# Minibinder variants against ferredoxin-thioredoxin reductase

The target was the catalytic chain of ferredoxin-thioredoxin reductase from Synechocystis sp.

Target sequence: MTSSDTQNNKTLAAMKNFAEQYAKRTDTYFCSDLSVTAVVIEGLARHKEELGSPLCPCRHYEDKEAEVKNTFWNCPCVPMRERKECHCMLFLTPDNDFAGDAQDIPMETLEEVKASMA

Starting binder sequence: SKARLKREARRFMENHYPSILAGDPYALALLRKFVKMASKAQLEVILATIREFKKKHPEEYEKWDIMEIYKLAELLQ

All structures and mutation effects described here were computed, and none was measured experimentally.

## S19->F/K33->H/F34->M

The first candidate altered three positions of the starting binder, the initial baseline. S19 in helix 1 hydrogen-bonded to the target backbone at C58 and H60. In helix 2, K33 hydrogen-bonded to target S35 and lay against V36 and V39, while F34 contacted target M89 and F98.

Predicted binding was greatly reduced. The binder could not be placed reliably, and the loss could not be assigned to any one mutation.

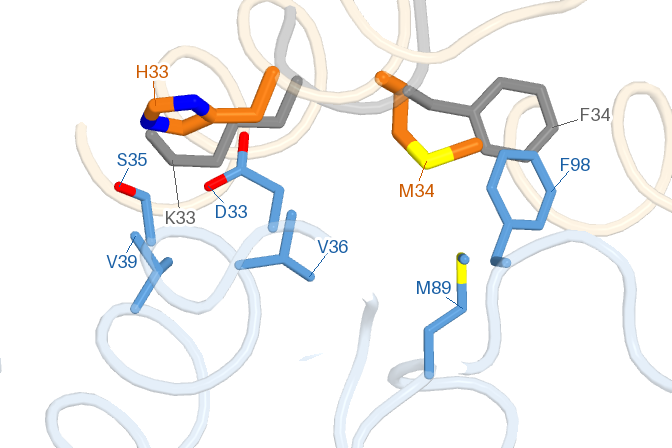
K33->H and F34->M near target S35, V36, V39, M89 and F98, with old side chains gray, new ones orange and target residues blue. The close-ups each come from a single predicted structure, whose polar contacts are dashed; some don't hold up in repeat predictions, and the text doesn't count them.

## Y26->W

Binder Y26 in helix 2 rested against target E42, G43, R46 and M117 and hydrogen-bonded to R46. The tryptophan candidate was a far poorer predicted binder, with no dependable bound arrangement. The larger ring, which lacks tyrosine's hydroxyl, may have fitted this surface badly.

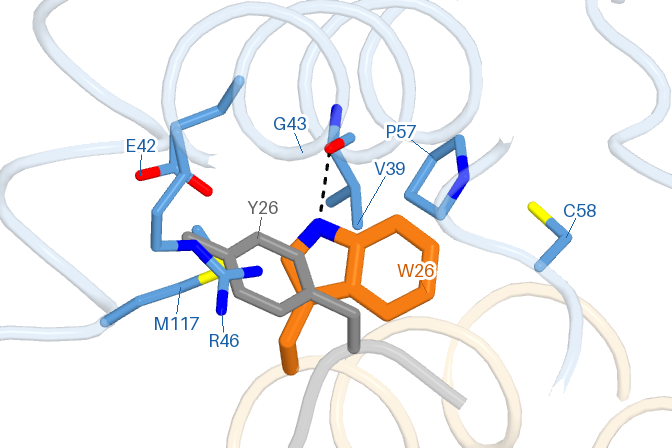
Y26->W beside target E42, G43, R46 and M117.

## L30->M

Methionine replaced binder L30, a helix 2 residue touching target C58. This candidate came out behind in the prediction. M30 reached target V36, V39 and V40 as well as C58, but binder A29 lost target V39. The wider reach may not have repaid the cost of ordering a more flexible side chain.

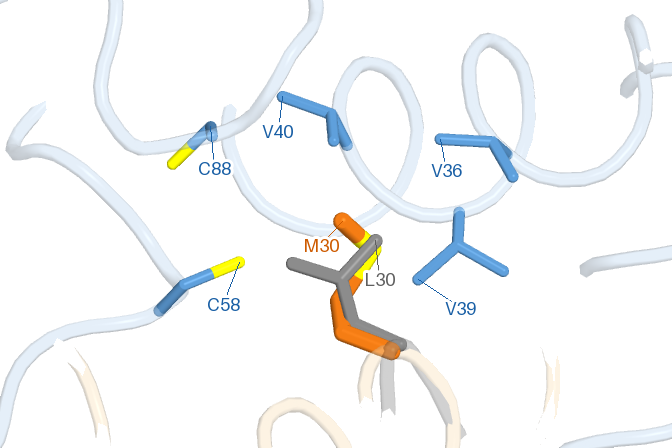
L30->M among target V36, V39, V40 and C58.

## Y26->D

Aspartate was substituted for binder Y26, whose ring covered target E42, G43, R46 and M117. The mutation was predicted to diminish binding sharply, and no trustworthy complex emerged. Aspartate offered little surface and might have been repelled by target E42. Together with the tryptophan result, this suggested a preference for tyrosine's particular size and hydroxyl.

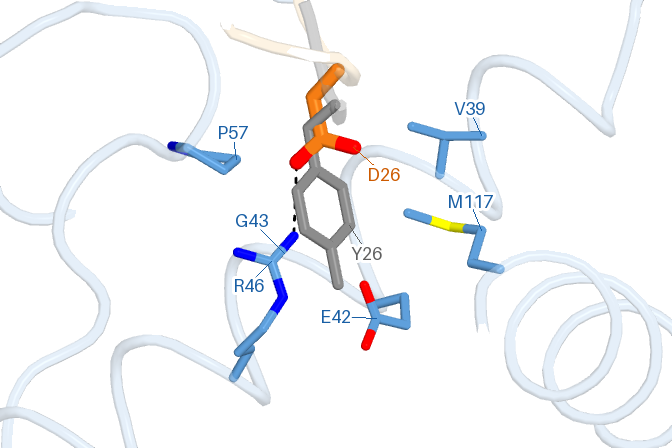
Y26->D with target E42, G43, R46 and M117.

## M37->F

Binder M37, in helix 2, sat among target C31, V36 and F98. With phenylalanine there, the candidate fell far behind in the prediction. Its position on the target was uncertain, but a rigid ring plausibly could not adapt to a space that flexible methionine had occupied.

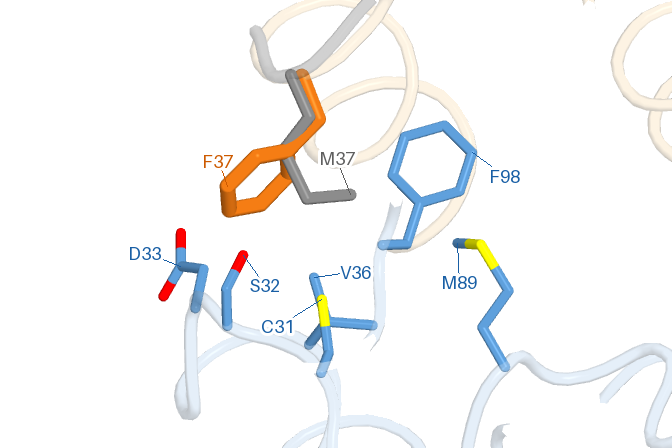
M37->F near target C31, V36 and F98.

## N15->S

This mutation shortened binder N15, which leaned on target H87 from helix 1. Predicted binding was reduced. S15 formed a hydrogen bond to H87, but binder S19 lost its bond to target C58, and binder K33 and M37 parted from target V39 and V36, respectively. These losses may have outweighed the new bond.

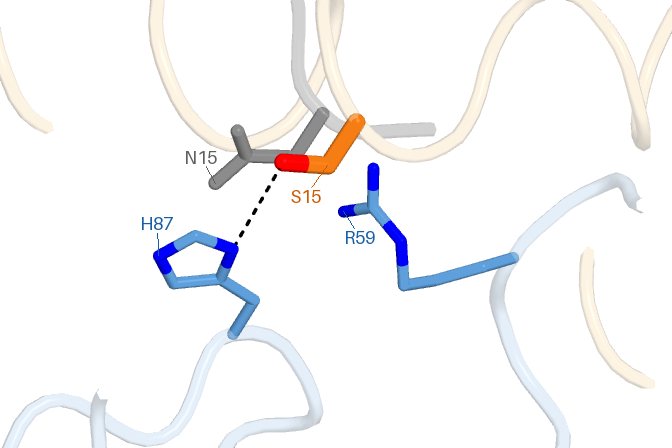
N15->S beside target R59 and H87.

## R7->K/S19->A/K71->T

Binder R7 in helix 1 and K71 in helix 5 had no lasting target contacts, whereas S19 hydrogen-bonded to the target backbone at C58 and H60. The combination gave a poorer predicted binder.

A19 lay against target R59 and H60, K7 and T71 stayed out of contact, and binder F12 lost target M89. The missing hydrogen bonds or nonpolar contact could have mattered, but the mutations were not separated.

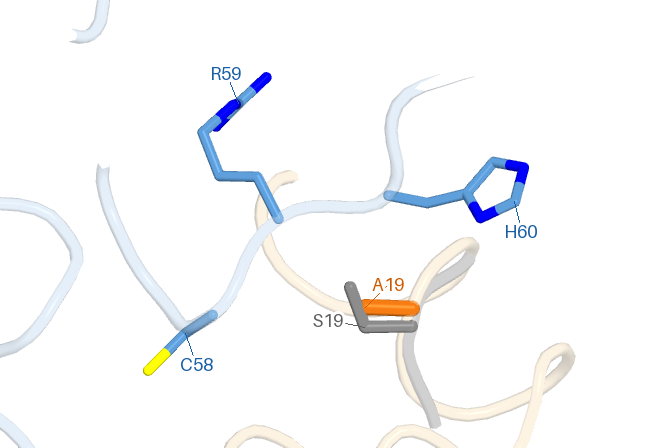
S19->A beside target C58, R59 and H60.

## M37->L

Leucine took the place of binder M37, the helix 2 partner of target C31, V36 and F98. Predicted binding was essentially unchanged, and the baseline retained methionine. L37 kept F98 and met target D33 instead of C31 and V36. A similarly sized aliphatic side chain thus appeared adequate.

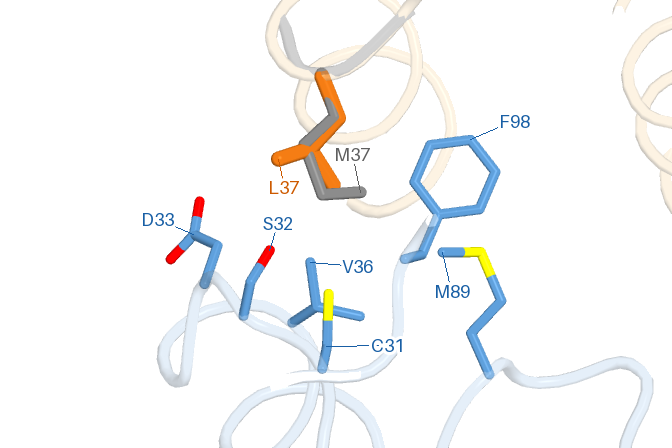
M37->L among target C31, D33, V36 and F98.

## A29->V

Binder A29 in helix 2, which touched target V39, was enlarged to valine. The change was predicted to diminish binding. V29 kept V39 and added target M117, but binder L5, S19 and M37 lost contacts with target D97, C58 and V36, respectively. The added bulk may have shifted the binder, and valine also suits helices less well than alanine.

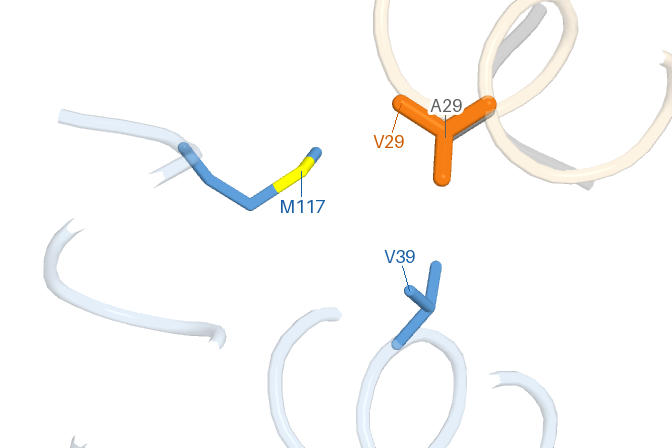
A29->V next to target V39 and M117.

## P25->K

Binder P25, early in helix 2, only grazed target M117. With lysine substituted, predicted binding was greatly improved, and this candidate became the baseline.

K25 lay along M117 and hydrogen-bonded to its backbone. Unlike proline, lysine has a long reach and can donate hydrogen bonds, which probably let it engage this site near the target's C terminus.

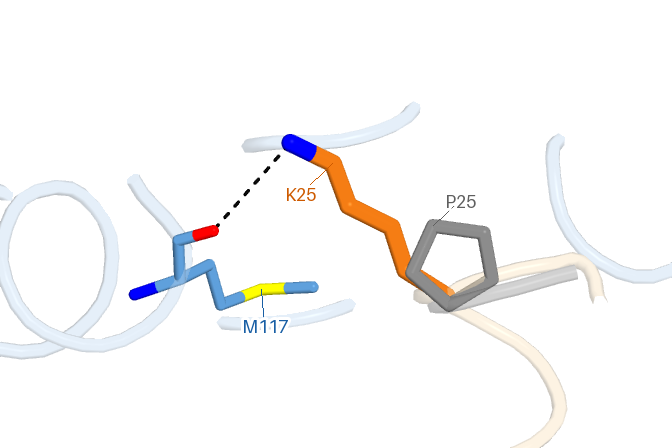
P25->K next to target M117.

## E8->Q/S19->A/D65->K

In the baseline carrying K25, binder E8 in helix 1 lay near the likewise negative target D97. Binder S19 hydrogen-bonded to the backbone of target H60, and D65, in a binder loop, had no stable target contact. The candidate came out far ahead in the prediction, and all three mutations were carried forward.

Q8 hydrogen-bonded to target N96 and contacted F98, A19 met target R59 and H60, and K65 remained unengaged. Relief of charge repulsion at position 8 was a plausible explanation, particularly as S19->A had earlier appeared in a poorer candidate. No mutation's share was isolated, however.

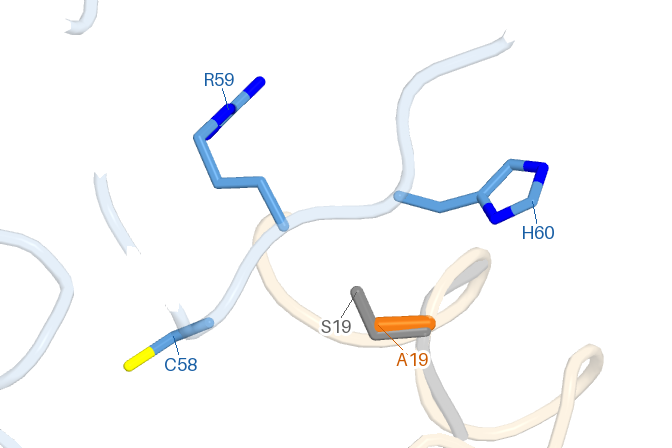
S19->A with target C58, R59 and H60.

## Q8->L

Leucine replaced binder Q8, which hydrogen-bonded to target N96 and touched F98. Predicted binding was slightly reduced. L8 preserved the F98 contact but could not bond to N96. The small difference suggested a modest contribution from the amide, perhaps partly offset by new bonds between binder R4 and target D95.

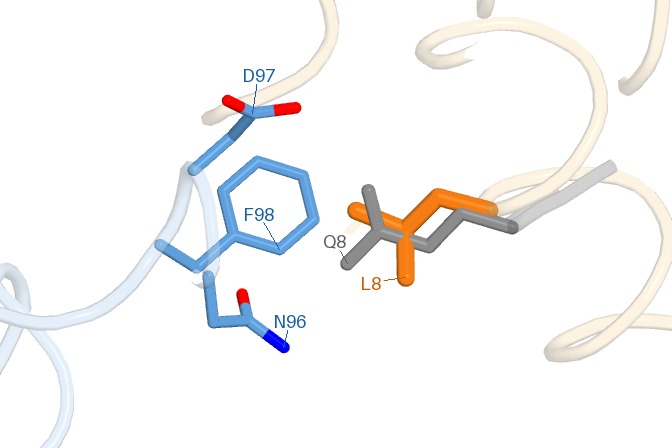
Q8->L near target N96, D97 and F98.

## A27->L

Binder A27 in helix 2 made only marginal contact with target C58. The leucine candidate was a poorer predicted binder. L27 engaged C58 no more closely, while hydrogen bonds from binder Q8 to target N96 and from binder Y26 to target E42 disappeared. The extra bulk apparently disturbed the fit without finding a partner of its own.

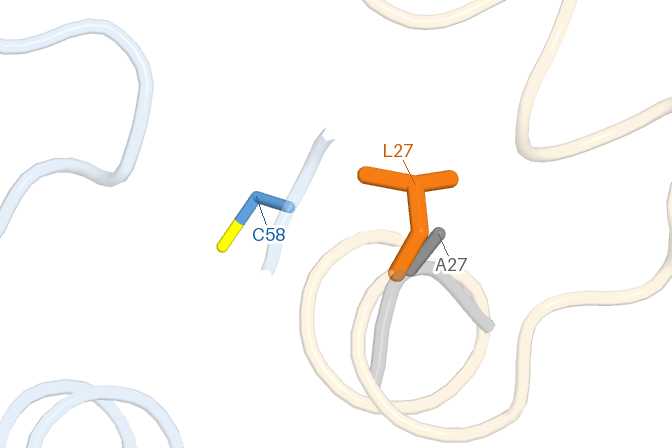
A27->L near target C58.

## L5->Q/M37->I

Binder L5 in helix 1 rested on target D97, and binder M37 contacted target C31, V36 and F98. Mutating both was predicted to diminish binding greatly.

Q5 scarcely reached D97, I37 retained only F98, and binder Q8 lost target N96 and F98. Isoleucine branches next to the backbone and may have fitted less well than leucine had, although this pair could not distinguish that from an effect of Q5.

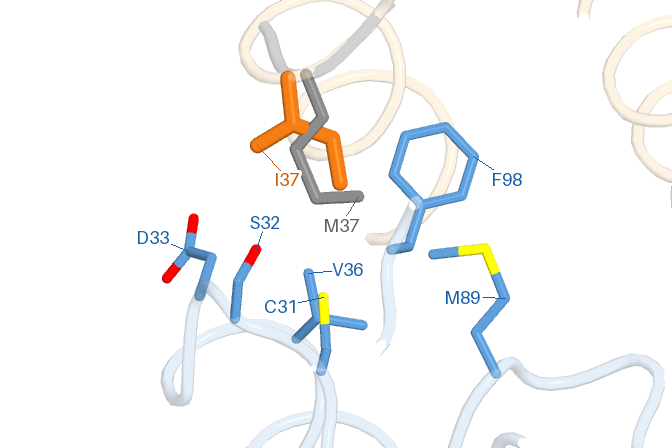
M37->I among target C31, V36 and F98.

## M37->R

This mutation put a positive charge at binder position 37, where methionine met the nonpolar target residues C31, V36 and F98. The result was a much poorer predicted binder. R37 touched target C31 and D33 and hydrogen-bonded to S32, but left V36 and F98. Polar contacts seemed an inadequate substitute for covering F98, which leucine had still done.

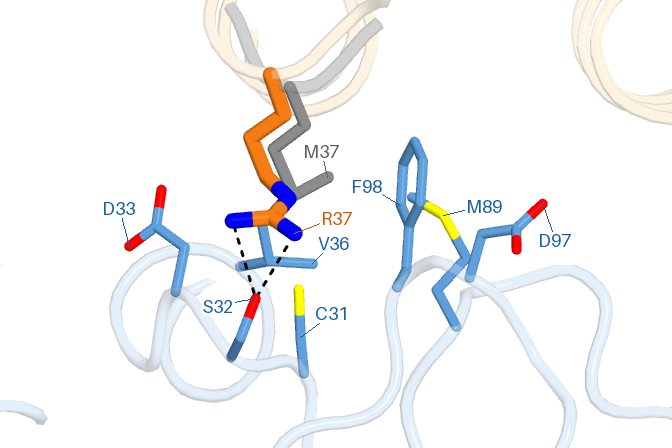
M37->R near target C31, S32, D33 and F98.

## R4->K/P18->H

In helix 1, binder R4 formed a salt bridge with target D97, and binder P18 just brushed target H60. The double mutation came out behind in the prediction.

H18 settled against H60, but K4 only skimmed target D95 and D97, and binder L5 lost D97 too. The broken salt bridge was a possible cause, although another formed between binder D24 and target R46, and neither mutation was tested alone.

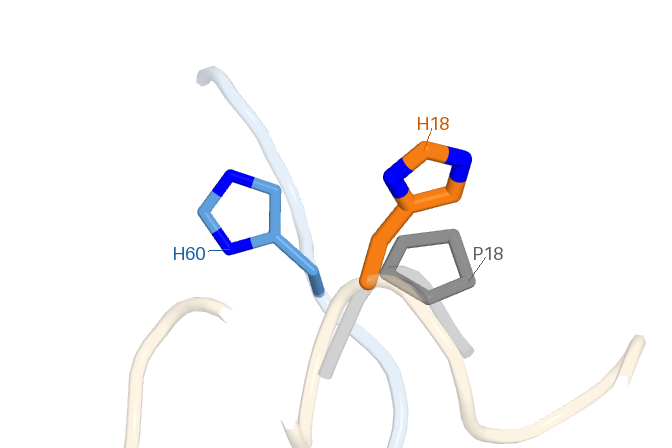
P18->H beside target H60.

## L5->Q/D24->N

Binder L5 contacted target D97, while D24, in the loop before binder helix 2, lay at the edge of contact with target P57. The pair was predicted to boost binding slightly and entered the baseline.

N24 hydrogen-bonded to the P57 backbone, and Q5 largely withdrew from D97. Binder R11 gained a salt bridge to target E85, and binder Y26 a hydrogen bond to target R46. Asparagine can donate a hydrogen bond that charged aspartate cannot, which may have helped, though its effect was not isolated. The tolerance of Q5 here also pointed to I37 as the likelier problem in L5->Q/M37->I.

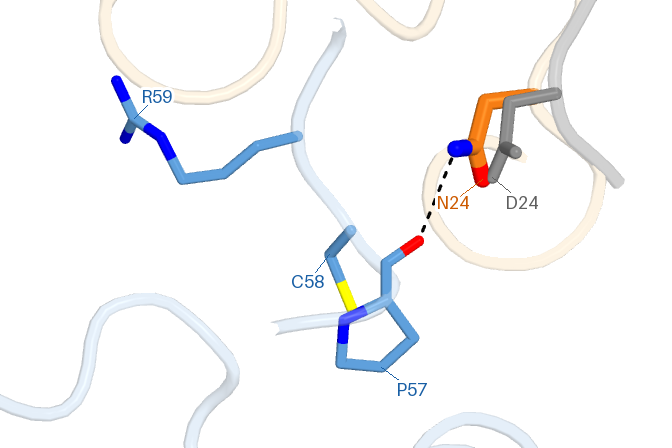
D24->N near target P57, C58 and R59.

## Q8->Y/Y26->L/F34->I

Binder Q8 engaged target N96 and F98, and binder F34 touched target M89 and F98. Binder Y26 spanned target V39, E42, G43, R46, P57, C58 and M117, hydrogen-bonding to E42 and R46. Replacing all three greatly reduced predicted binding.

Y8 kept only F98, whereas I34 retained both partners. L26 held V39, P57 and C58 but lost the rest, including the hydrogen bonds. This agreed with the earlier sensitivity of position 26, although the other mutations could have contributed.

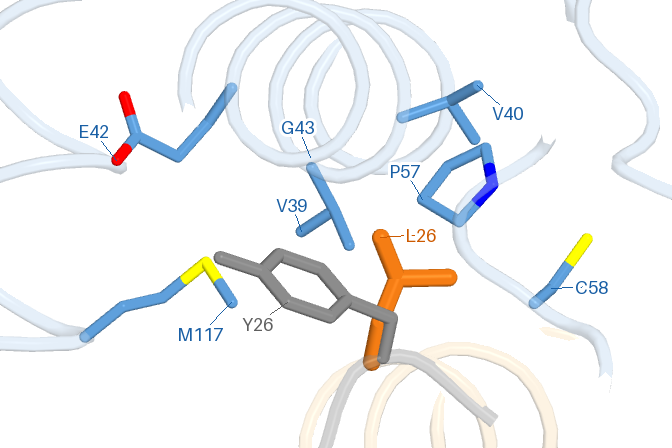
Y26->L among target V39, E42, P57 and C58.

## Final design and target preferences

The best design carried L5->Q/E8->Q/S19->A/D24->N/P25->K/D65->K. It was a far better predicted binder than the start, and its interface was modelled with confidence.

Final binder sequence: SKARQKRQARRFMENHYPAILAGNKYALALLRKFVKMASKAQLEVILATIREFKKKHPEEYEKWKIMEIYKLAELLQ

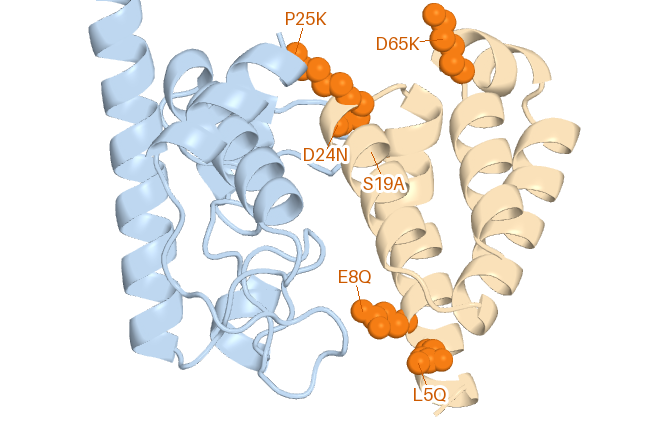
The final complex, with the target pale blue, the binder pale orange and side chains differing from the start as orange spheres.

In binder helix 2, the predictions favored tyrosine at 26, bonded to target E42 and R46, and lysine at 25, reaching target M117. They preferred alanine at 27 and 29, leucine at 30, and methionine or leucine at 37 against target F98. Binder K33 and F34 covered the target's S35 to V39 stretch and its M89 and F98 patch, respectively, but were never varied alone.

Along helix 1 and the following loop, the favored binder placed R4 and R11 opposite target D97 and E85, neutral Q8 beside target N96, and F12 and N15 against target M89 and H87. Binder A19 lay against target R59 and H60, while binder H16 and N24 hydrogen-bonded to the target backbone. Of these choices, only Q8 and N15 were supported by single mutations.

The predictions argued against replacing binder Y26, enlarging A27 or A29, or putting phenylalanine or arginine at 37. More tentatively, they disfavored isoleucine at 37 and an acidic side chain near target D97. Added contacts at a mutated position often brought no predicted benefit when others were lost elsewhere.